# Reshaping a minibinder against Necrosis-inducing secreted protein 1

The surface our binder covers is a patch of strands and adjoining loops, where greasy side chains lie among polar and charged ones. It belongs to Necrosis-inducing secreted protein 1, from Hypocreomycetidae. Nothing here has been tested at the bench: structures and binding outcomes alike are computed.

Here is the target: MQFLTSLAAAASLVSLASARISGIALPQTVKAGDNINAIVVTEGYIQSVQDIAIAFGVAPAASAYPGTLSTLLGSFYLGPEQSNVQNNITEPITIPESLVPGEYVIAASLFSLYGASSSPTVSNYNVTVNVGNETSTTYVRSQFYVGNSNSTVCLGGYTRKI

And here is the 89-residue starting binder, our first lead: STEAEQFMQMLEENMPPQSKEERALYKKLKKELKKAGGDDDKAFKAFEKVLKKSEKKFDKMEDPIAKIRLEEMKELNAHMKKKAKAKSQ

Predicted complex (target, then binder):
């Protein structure tokens, strides 16, 4: 077991860079039946993270609720090679052919182990997208918070109507 | 610290630059912050101008996240500008 060697290496990695998943991004408009790239957005983070898996789902905006994926679009193992990465991660998903034009929420649920205690953590992200005639090259990102000791601001989460 | 200083701090801490283009953008924003000399109105107007001028360059980048991040910087600027005006009454 390389635990003592891993501790020394982990301390060095924490001092250099660590990263976590901070959200998802999707095309602002998607065409039913298209294969698209969902982007799993990463950011620098003080603690190391073990990202285990992420799953995507879709629901009409009127019936979407936090923490529910509804119709599964895909699930993806992440593991050590896709944990603490500085670059964004791309996951291929297919938009169901059966979706009629309209406003939908694409949601993701991420399972991770945070920090030295490997604390099991579920993170949920969502993006409102339009199902329309063409998959756009313009992307929208899930909400995220920026702040300092004084204030916090919510950014992203753009909603677009047809 | 001023609201303009907090804007730049929030960008650097929460949205560290991910590209050469973003590093250059942040350098321009820091320059305008210094020029404003603590005047929030002056700083936020200058930030708006710099962010707007960057649109064409960021629109050409292959990474779709780059364009989103620029729009989010503009959102943060608008929010902090509004906060600064409320504080000055």
């Amino acid at each position: 077991m390389q635990f003592l060697t891993s501790l020394a290496a982990a301390a060095s990695l924490v001092s250099l860079a660590s990263a976590r998943i901070s959200g998802i991004a999707l095309p602002q408009t998607v065409k039913a039946g298209d294969n698209i790239n969902a982007i799993v957005v990463t950011e620098g983070y003080i603690q190391s993270v073990q990202d285990i898996a992420i799953a995507f789902g879709v629901a009409p905006a009127a019936s979407a609720y936090p923490g529910t994926l509804s119709t599964l679009l895909g699930s993806f193992y992440l593991g050590p090679e896709q944990s603490n990465v500085q670059n964004n991660i791309t996951e291929p998903i297919t938009i169901p052919e059966s979706l009629v034009p309209g406003e939908y929420v694409i949601a993701a649920s991420l399972f991770s182990l945070y920090g030295a205690s490997s604390s099991p953590t579920v993170s949920n992200y969502n993006v409102t997208v339009n199902v329309g005639n063409e998959t756009s090259t313009t992307y929208v990102r899930s909400q995220f918070y920026v702040g300092n000791s004084n204030s916090t601001v919510c950014l992203g989460g753009y909603t677009r109507k047809i | 610290s001023t609201e303009a200083e907090q804007f730049m701090q929030m960008l650097e801490e929460n949205m560290p630059p991910q590209s050469k283009e973003e590093r250059a953008l942040y350098k321009k924003l820091k320059k305008e912050l210094k020029k404003a000399g603590g005047d929030d109105d002056k700083a936020f107007k200058a930030f708006e101008k710099v962010l707007k001028k960057s649109e064409k360059k960021f629109d050409k980048m292959e990474d779709p996240i780059a364009k989103i991040r620029l729009e989010e910087m503009k959102e943060l600027n608008a929010h902090m500008k509004k906060k600064a005006k409320a504080k000055s009454q």

The binder's helix 1 lies along target Val146 to Ser151, while helix 4 runs from target Ile39 and Tyr139, past Arg141, to Val153 and Leu155. Every swap is made in the binder, on the current lead.

## Lysine 67 to leucine, glutamate 72 to methionine

This variant is predicted to bind about as well as the current lead, which stays. In helix 4, neither side chain at 67 steadily touches the target. Met72 gives up a salt bridge to target Arg141 but packs against it, Phe144 and Leu155, perhaps a fair exchange.

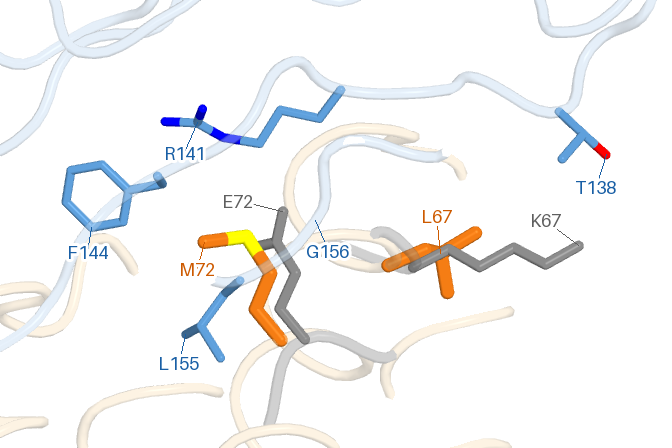
Swaps at 67 and 72 near target Arg141, Phe144 and Leu155, with old side chains gray, new ones orange and target residues blue. Only one of the repeated predictions is pictured each time, with dashes for its possible hydrogen bonds; a bond that most other predictions lack is treated as absent in the text.

## Glutamate 72 to arginine, leucine 76 to isoleucine

I expect this pair to weaken binding severely. No reliable pose emerges. Arg72 would face the like charge of target Arg141, and Ile76 reshapes a side chain resting on target Val146, Val153 and Leu155. Either could be responsible.

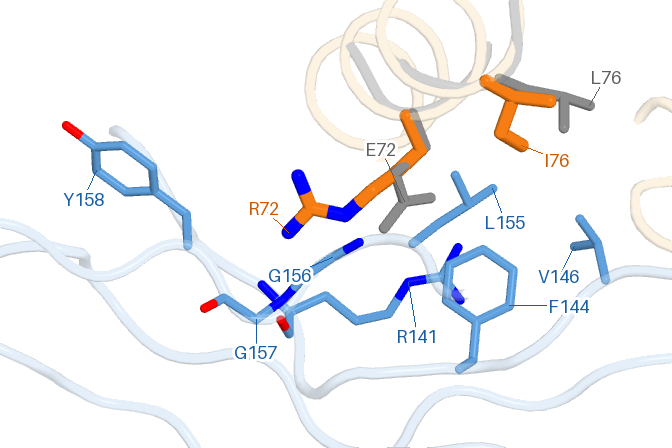
Arg72 and Ile76, overlaid on the earlier pose, near target Arg141, Val146 and Leu155.

## Methionine 10 to isoleucine

Here the modelled binder associates more readily, and becomes the current lead. This helix 1 position keeps target Gly147 and Asn148 and trades Ser151 for Val146; a compact, branched hydrocarbon plausibly suits that valine. Elsewhere, binder Ile65 gains target Val41.

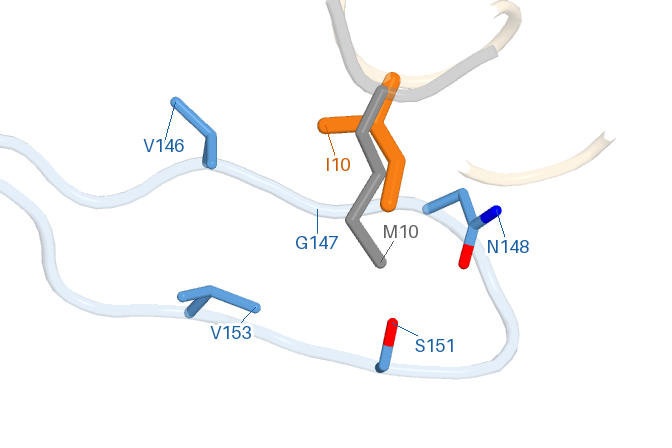
Methionine 10 to isoleucine, beside target Val146, Gly147 and Asn148.

## Proline 64 to alanine

Once this swap is made, the predicted grip is far looser, with no dependable pose. The proline in helix 4 packs against target Ile39 and Tyr139. Alanine probably sacrifices both the ring's contact surface and its backbone rigidity.

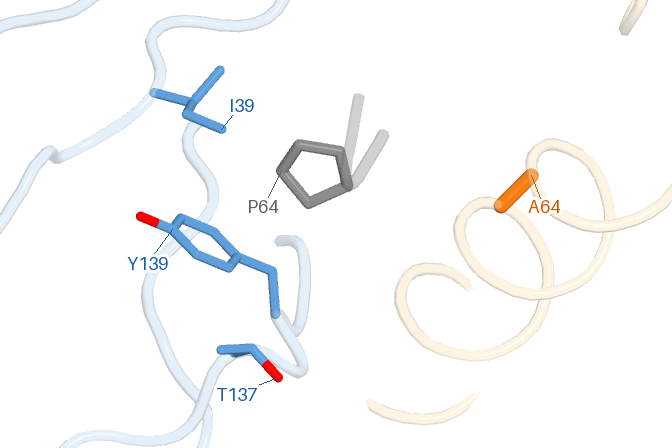
Ala64, overlaid on the earlier pose, near target Ile39 and Tyr139.

## Isoleucine 10 to tryptophan, proline 16 to lysine

The computed interface is much poorer than the current lead's. Trp10 keeps target Val146 and Gly147 but leaves Asn148 for Ser151 and Val153. In the binder's loop, Pro16 only grazes target Glu43, whereas Lys16 meets Gly44. Added bulk or a looser loop could be the cost.

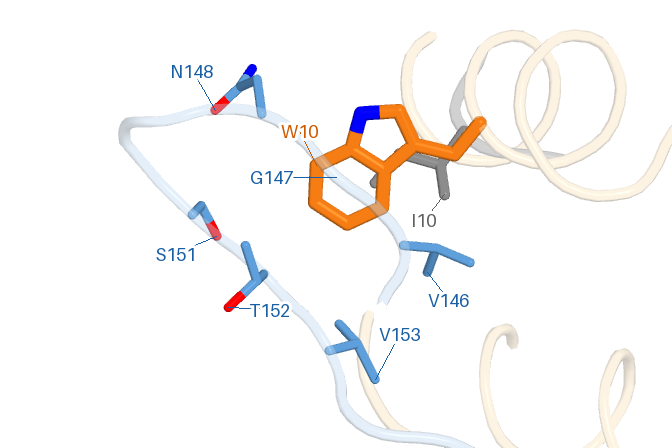
Isoleucine 10 to tryptophan, near target Val146, Ser151 and Val153.

## Isoleucine 68 to arginine

My expectation is much weaker binding. Ile68, in helix 4, sits against target Tyr139, Val140 and Arg141; with arginine, no convincing pose appears. A long, positive side chain probably suits neither the space nor the neighboring charge.

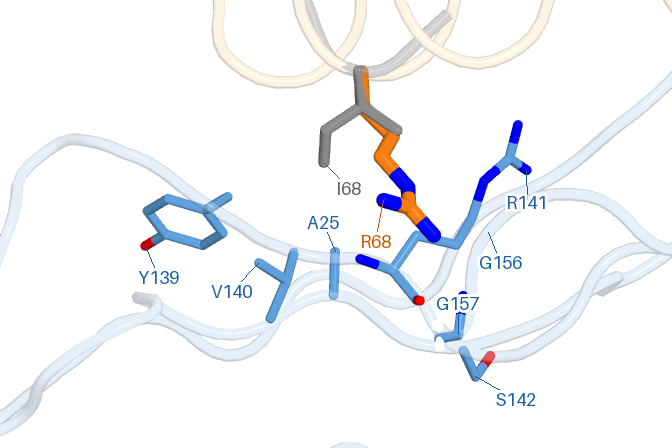
Arg68, overlaid on the earlier pose, near target Tyr139, Val140 and Arg141.

## Isoleucine 10 to serine

This variant is predicted to associate far less readily, and it cannot be placed with confidence. Small, polar serine presumably fails to cover target Val146, Gly147 and Asn148 as isoleucine does.

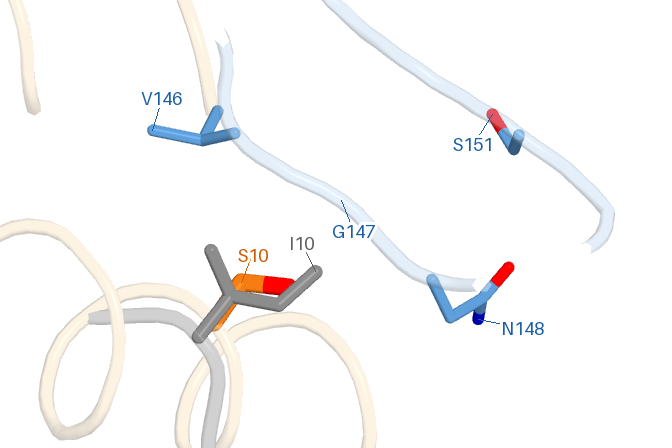
Isoleucine 10 to serine, with target Val146, Gly147 and Asn148.

## Arginine 69 to histidine

With histidine in place, the modelled hold loosens. Arg69, in helix 4, forms a salt bridge with target Glu43, despite sitting near the positive Arg141. Shorter and mostly neutral, histidine makes no lasting contact. Losing the bridge may contribute, as may binder Ile65 leaving target Val41.

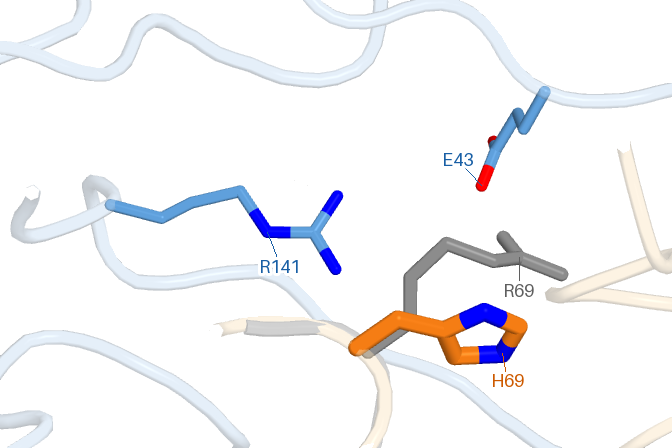
Arginine 69 to histidine, near target Glu43 and Arg141.

## Asparagine 14 to leucine

The predicted interface falls far short of the current lead's, and the pose becomes uncertain. Asn14, in helix 1, packs on target Val146 and hydrogen-bonds to the Gly147 backbone. Leucine is similar in size but cannot make that bond, which likely anchors the helix.

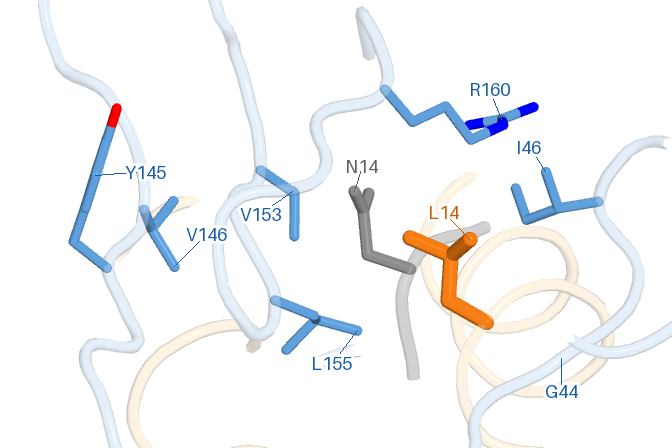
Asparagine 14 to leucine, near target Tyr145 and Val146.

## Isoleucine 68 to phenylalanine

I expect binding to suffer greatly. Phe68 keeps target Tyr139, Val140 and Arg141 and adds Ala25, but binder Pro64 loses Tyr139. The ring may be wedging the helix out of position.

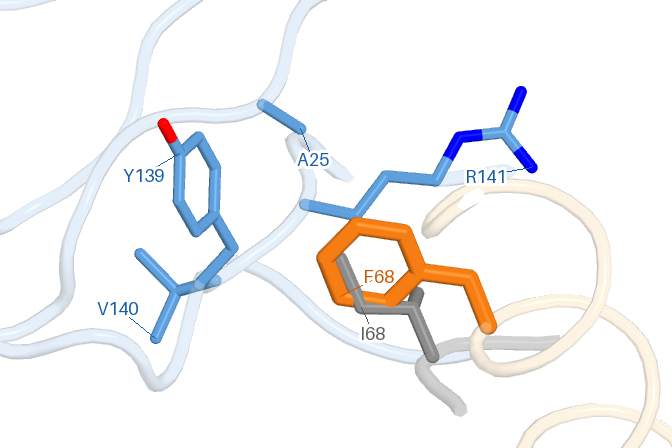
Isoleucine 68 to phenylalanine, among target Ala25, Tyr139, Val140 and Arg141.

## Arginine 69 to leucine, glutamate 72 to methionine

The modelled partners come together much less readily. Both salt bridges, to target Glu43 and Arg141, disappear. Met72 packs on target Arg141, Phe144 and Leu155, while Leu69 finds no steady partner. Since Met72 was tolerated in another pairing, I suspect Leu69, or the double loss of charge.

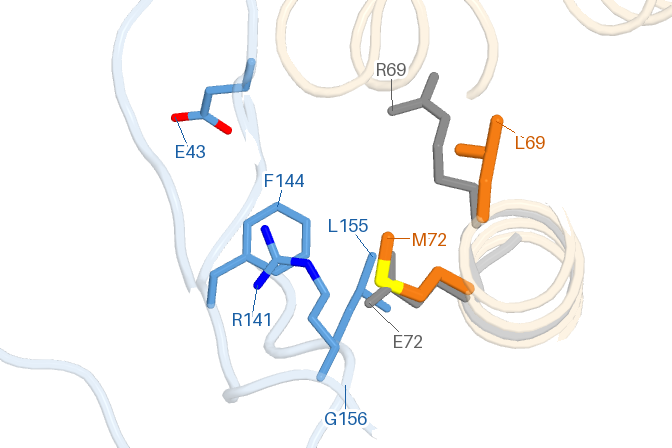
Leu69 and Met72, near target Glu43, Arg141, Phe144 and Leu155.

## Isoleucine 10 to leucine

After this swap, the binder is expected to hold more loosely. Leucine retains target Gly147 and Asn148 but misses Val146. The two side chains are isomers, so the position of the branch seems to matter.

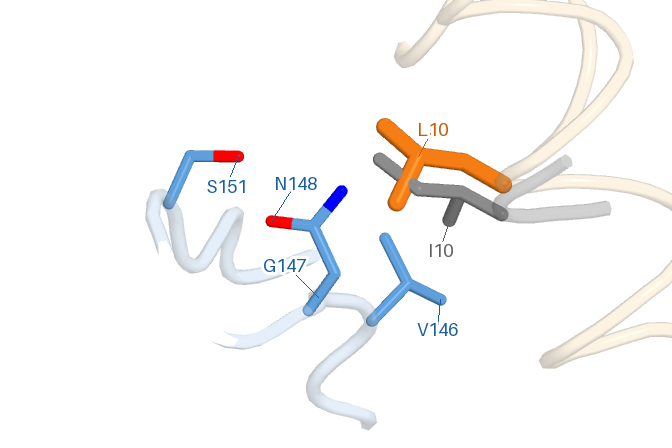
Isoleucine 10 to leucine, beside target Val146, Gly147 and Asn148.

## Glutamine 6 to leucine

This interface is computed to be weaker than the current lead's. Gln6, early in helix 1, packs against and hydrogen-bonds to target Asn150. Leucine merely brushes Asn148, which binder Ile10 now loses. This polar edge apparently prefers a polar partner.

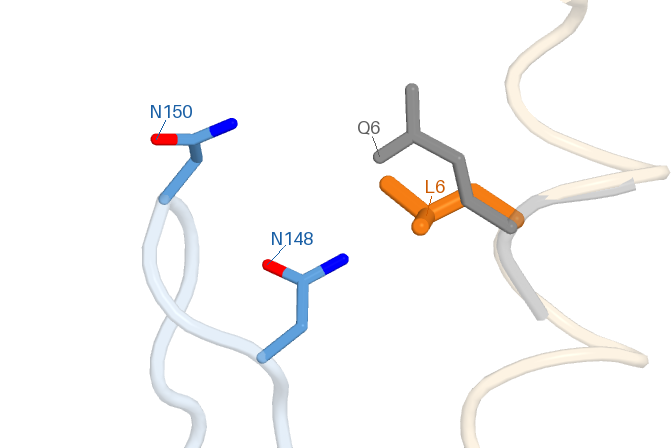
Glutamine 6 to leucine, near target Asn148 and Asn150.

## Isoleucine 68 to valine

My prediction is stronger binding, and this variant takes over as the current lead. Valine keeps only target Tyr139. Binder Glu72 trades target Leu155 for Phe144 and binder Lys83 bonds to target Ser151, while binder Arg69 loses its salt bridge. Contacts alone don't explain the gain; perhaps a smaller side chain lets the helix settle.

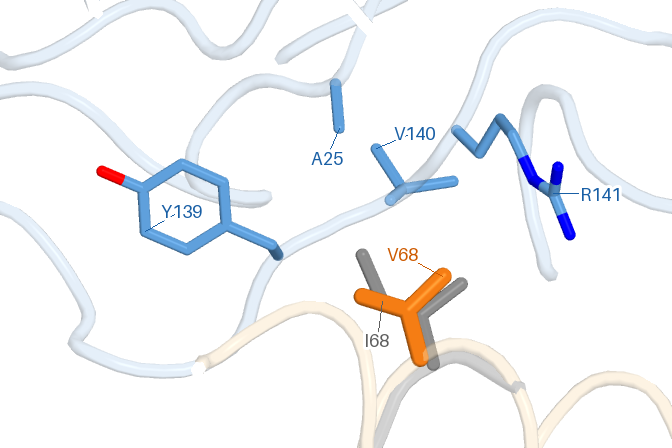
Isoleucine 68 to valine, beside target Tyr139, Val140 and Arg141.

## Glutamate 72 to glutamine

This variant is modelled to associate less readily. The salt bridge to target Arg141 becomes a neutral hydrogen bond, and packing shifts from Phe144 to Leu155. Binder Arg69 regains target Glu43, yet the design still slips. Glutamine may offer neither glutamate's charge nor methionine's greasy packing.

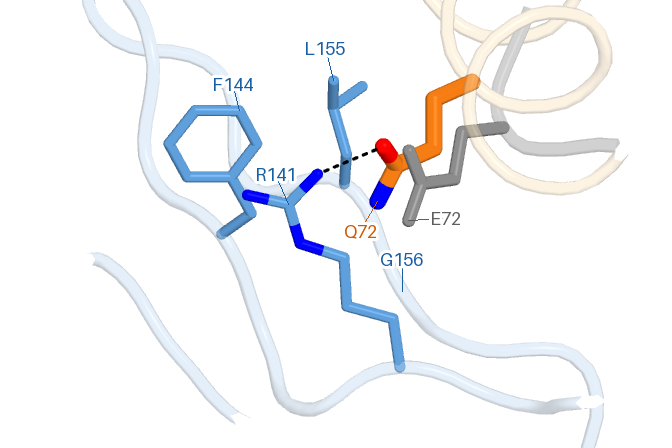
Glutamate 72 to glutamine, near target Arg141, Phe144 and Leu155.

## Glutamine 9 to glutamate, isoleucine 65 to methionine

With both swaps made, the predicted grip tightens, and both are carried forward. In helix 1, Glu9 keeps the hydrogen bond to target Asn148 and adds packing there. In helix 4, the longer, flexible Met65 extends from target Ile39 to Val41 and Arg141. We cannot divide the credit.

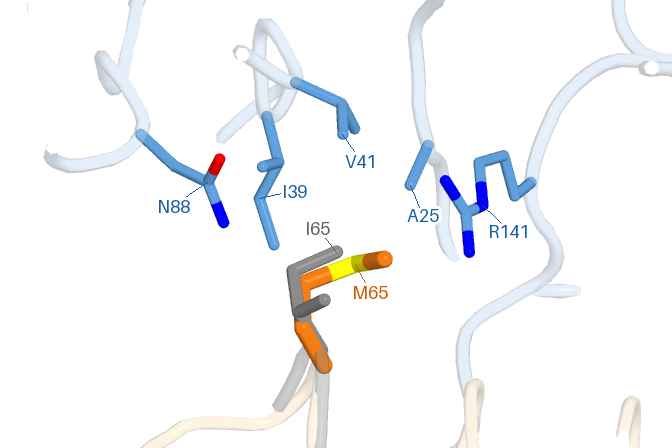
Isoleucine 65 to methionine, among target Ile39, Val41 and Arg141.

## What this target wants

The best design overall carries Glu9, Ile10, Met65 and Val68. It has a confidently modelled interface and is predicted to bind far better than the start.

Its sequence is: STEAEQFMEILEENMPPQSKEERALYKKLKKELKKAGGDDDKAFKAFEKVLKKSEKKFDKMEDPMAKVRLEEMKELNAHMKKKAKAKSQ

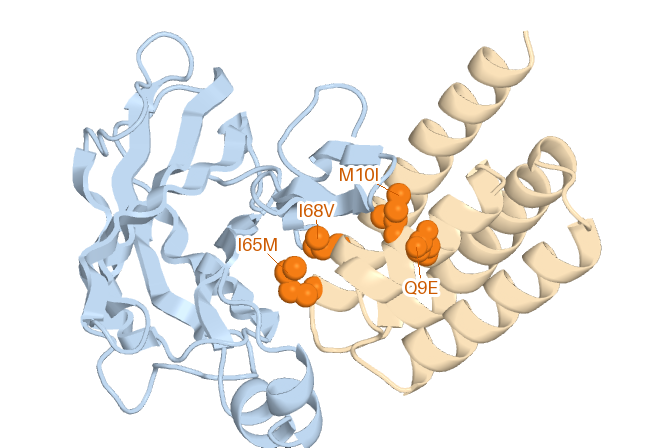
The final complex, target pale blue and binder pale orange, with side chains that differ from the start as orange spheres.

On helix 1, the predictions favor isoleucine at 10 against target Val146, flanked by hydrogen-bonding side chains: Gln6 at target Asn150, Glu9 at Asn148, and Asn14 at the Gly147 backbone.

On helix 4, they favor Pro64 and Met65 over target Ile39, a small hydrophobe at 68 against Tyr139, and glutamate at 72 facing Arg141, although methionine was tolerated there once. Arginine is preferred at 69, even though its salt bridge comes and goes. Binder Glu75, Leu76, His79 and Lys83 cover target Ser151 to Gly156, but none was changed alone.

The predictions argue against bulk or positive charge at 68, leucine in place of helix 1's hydrogen bonds, and stripping the charges from 69 and 72 together. On this surface, they reward a well-fitting side chain over one that simply touches more.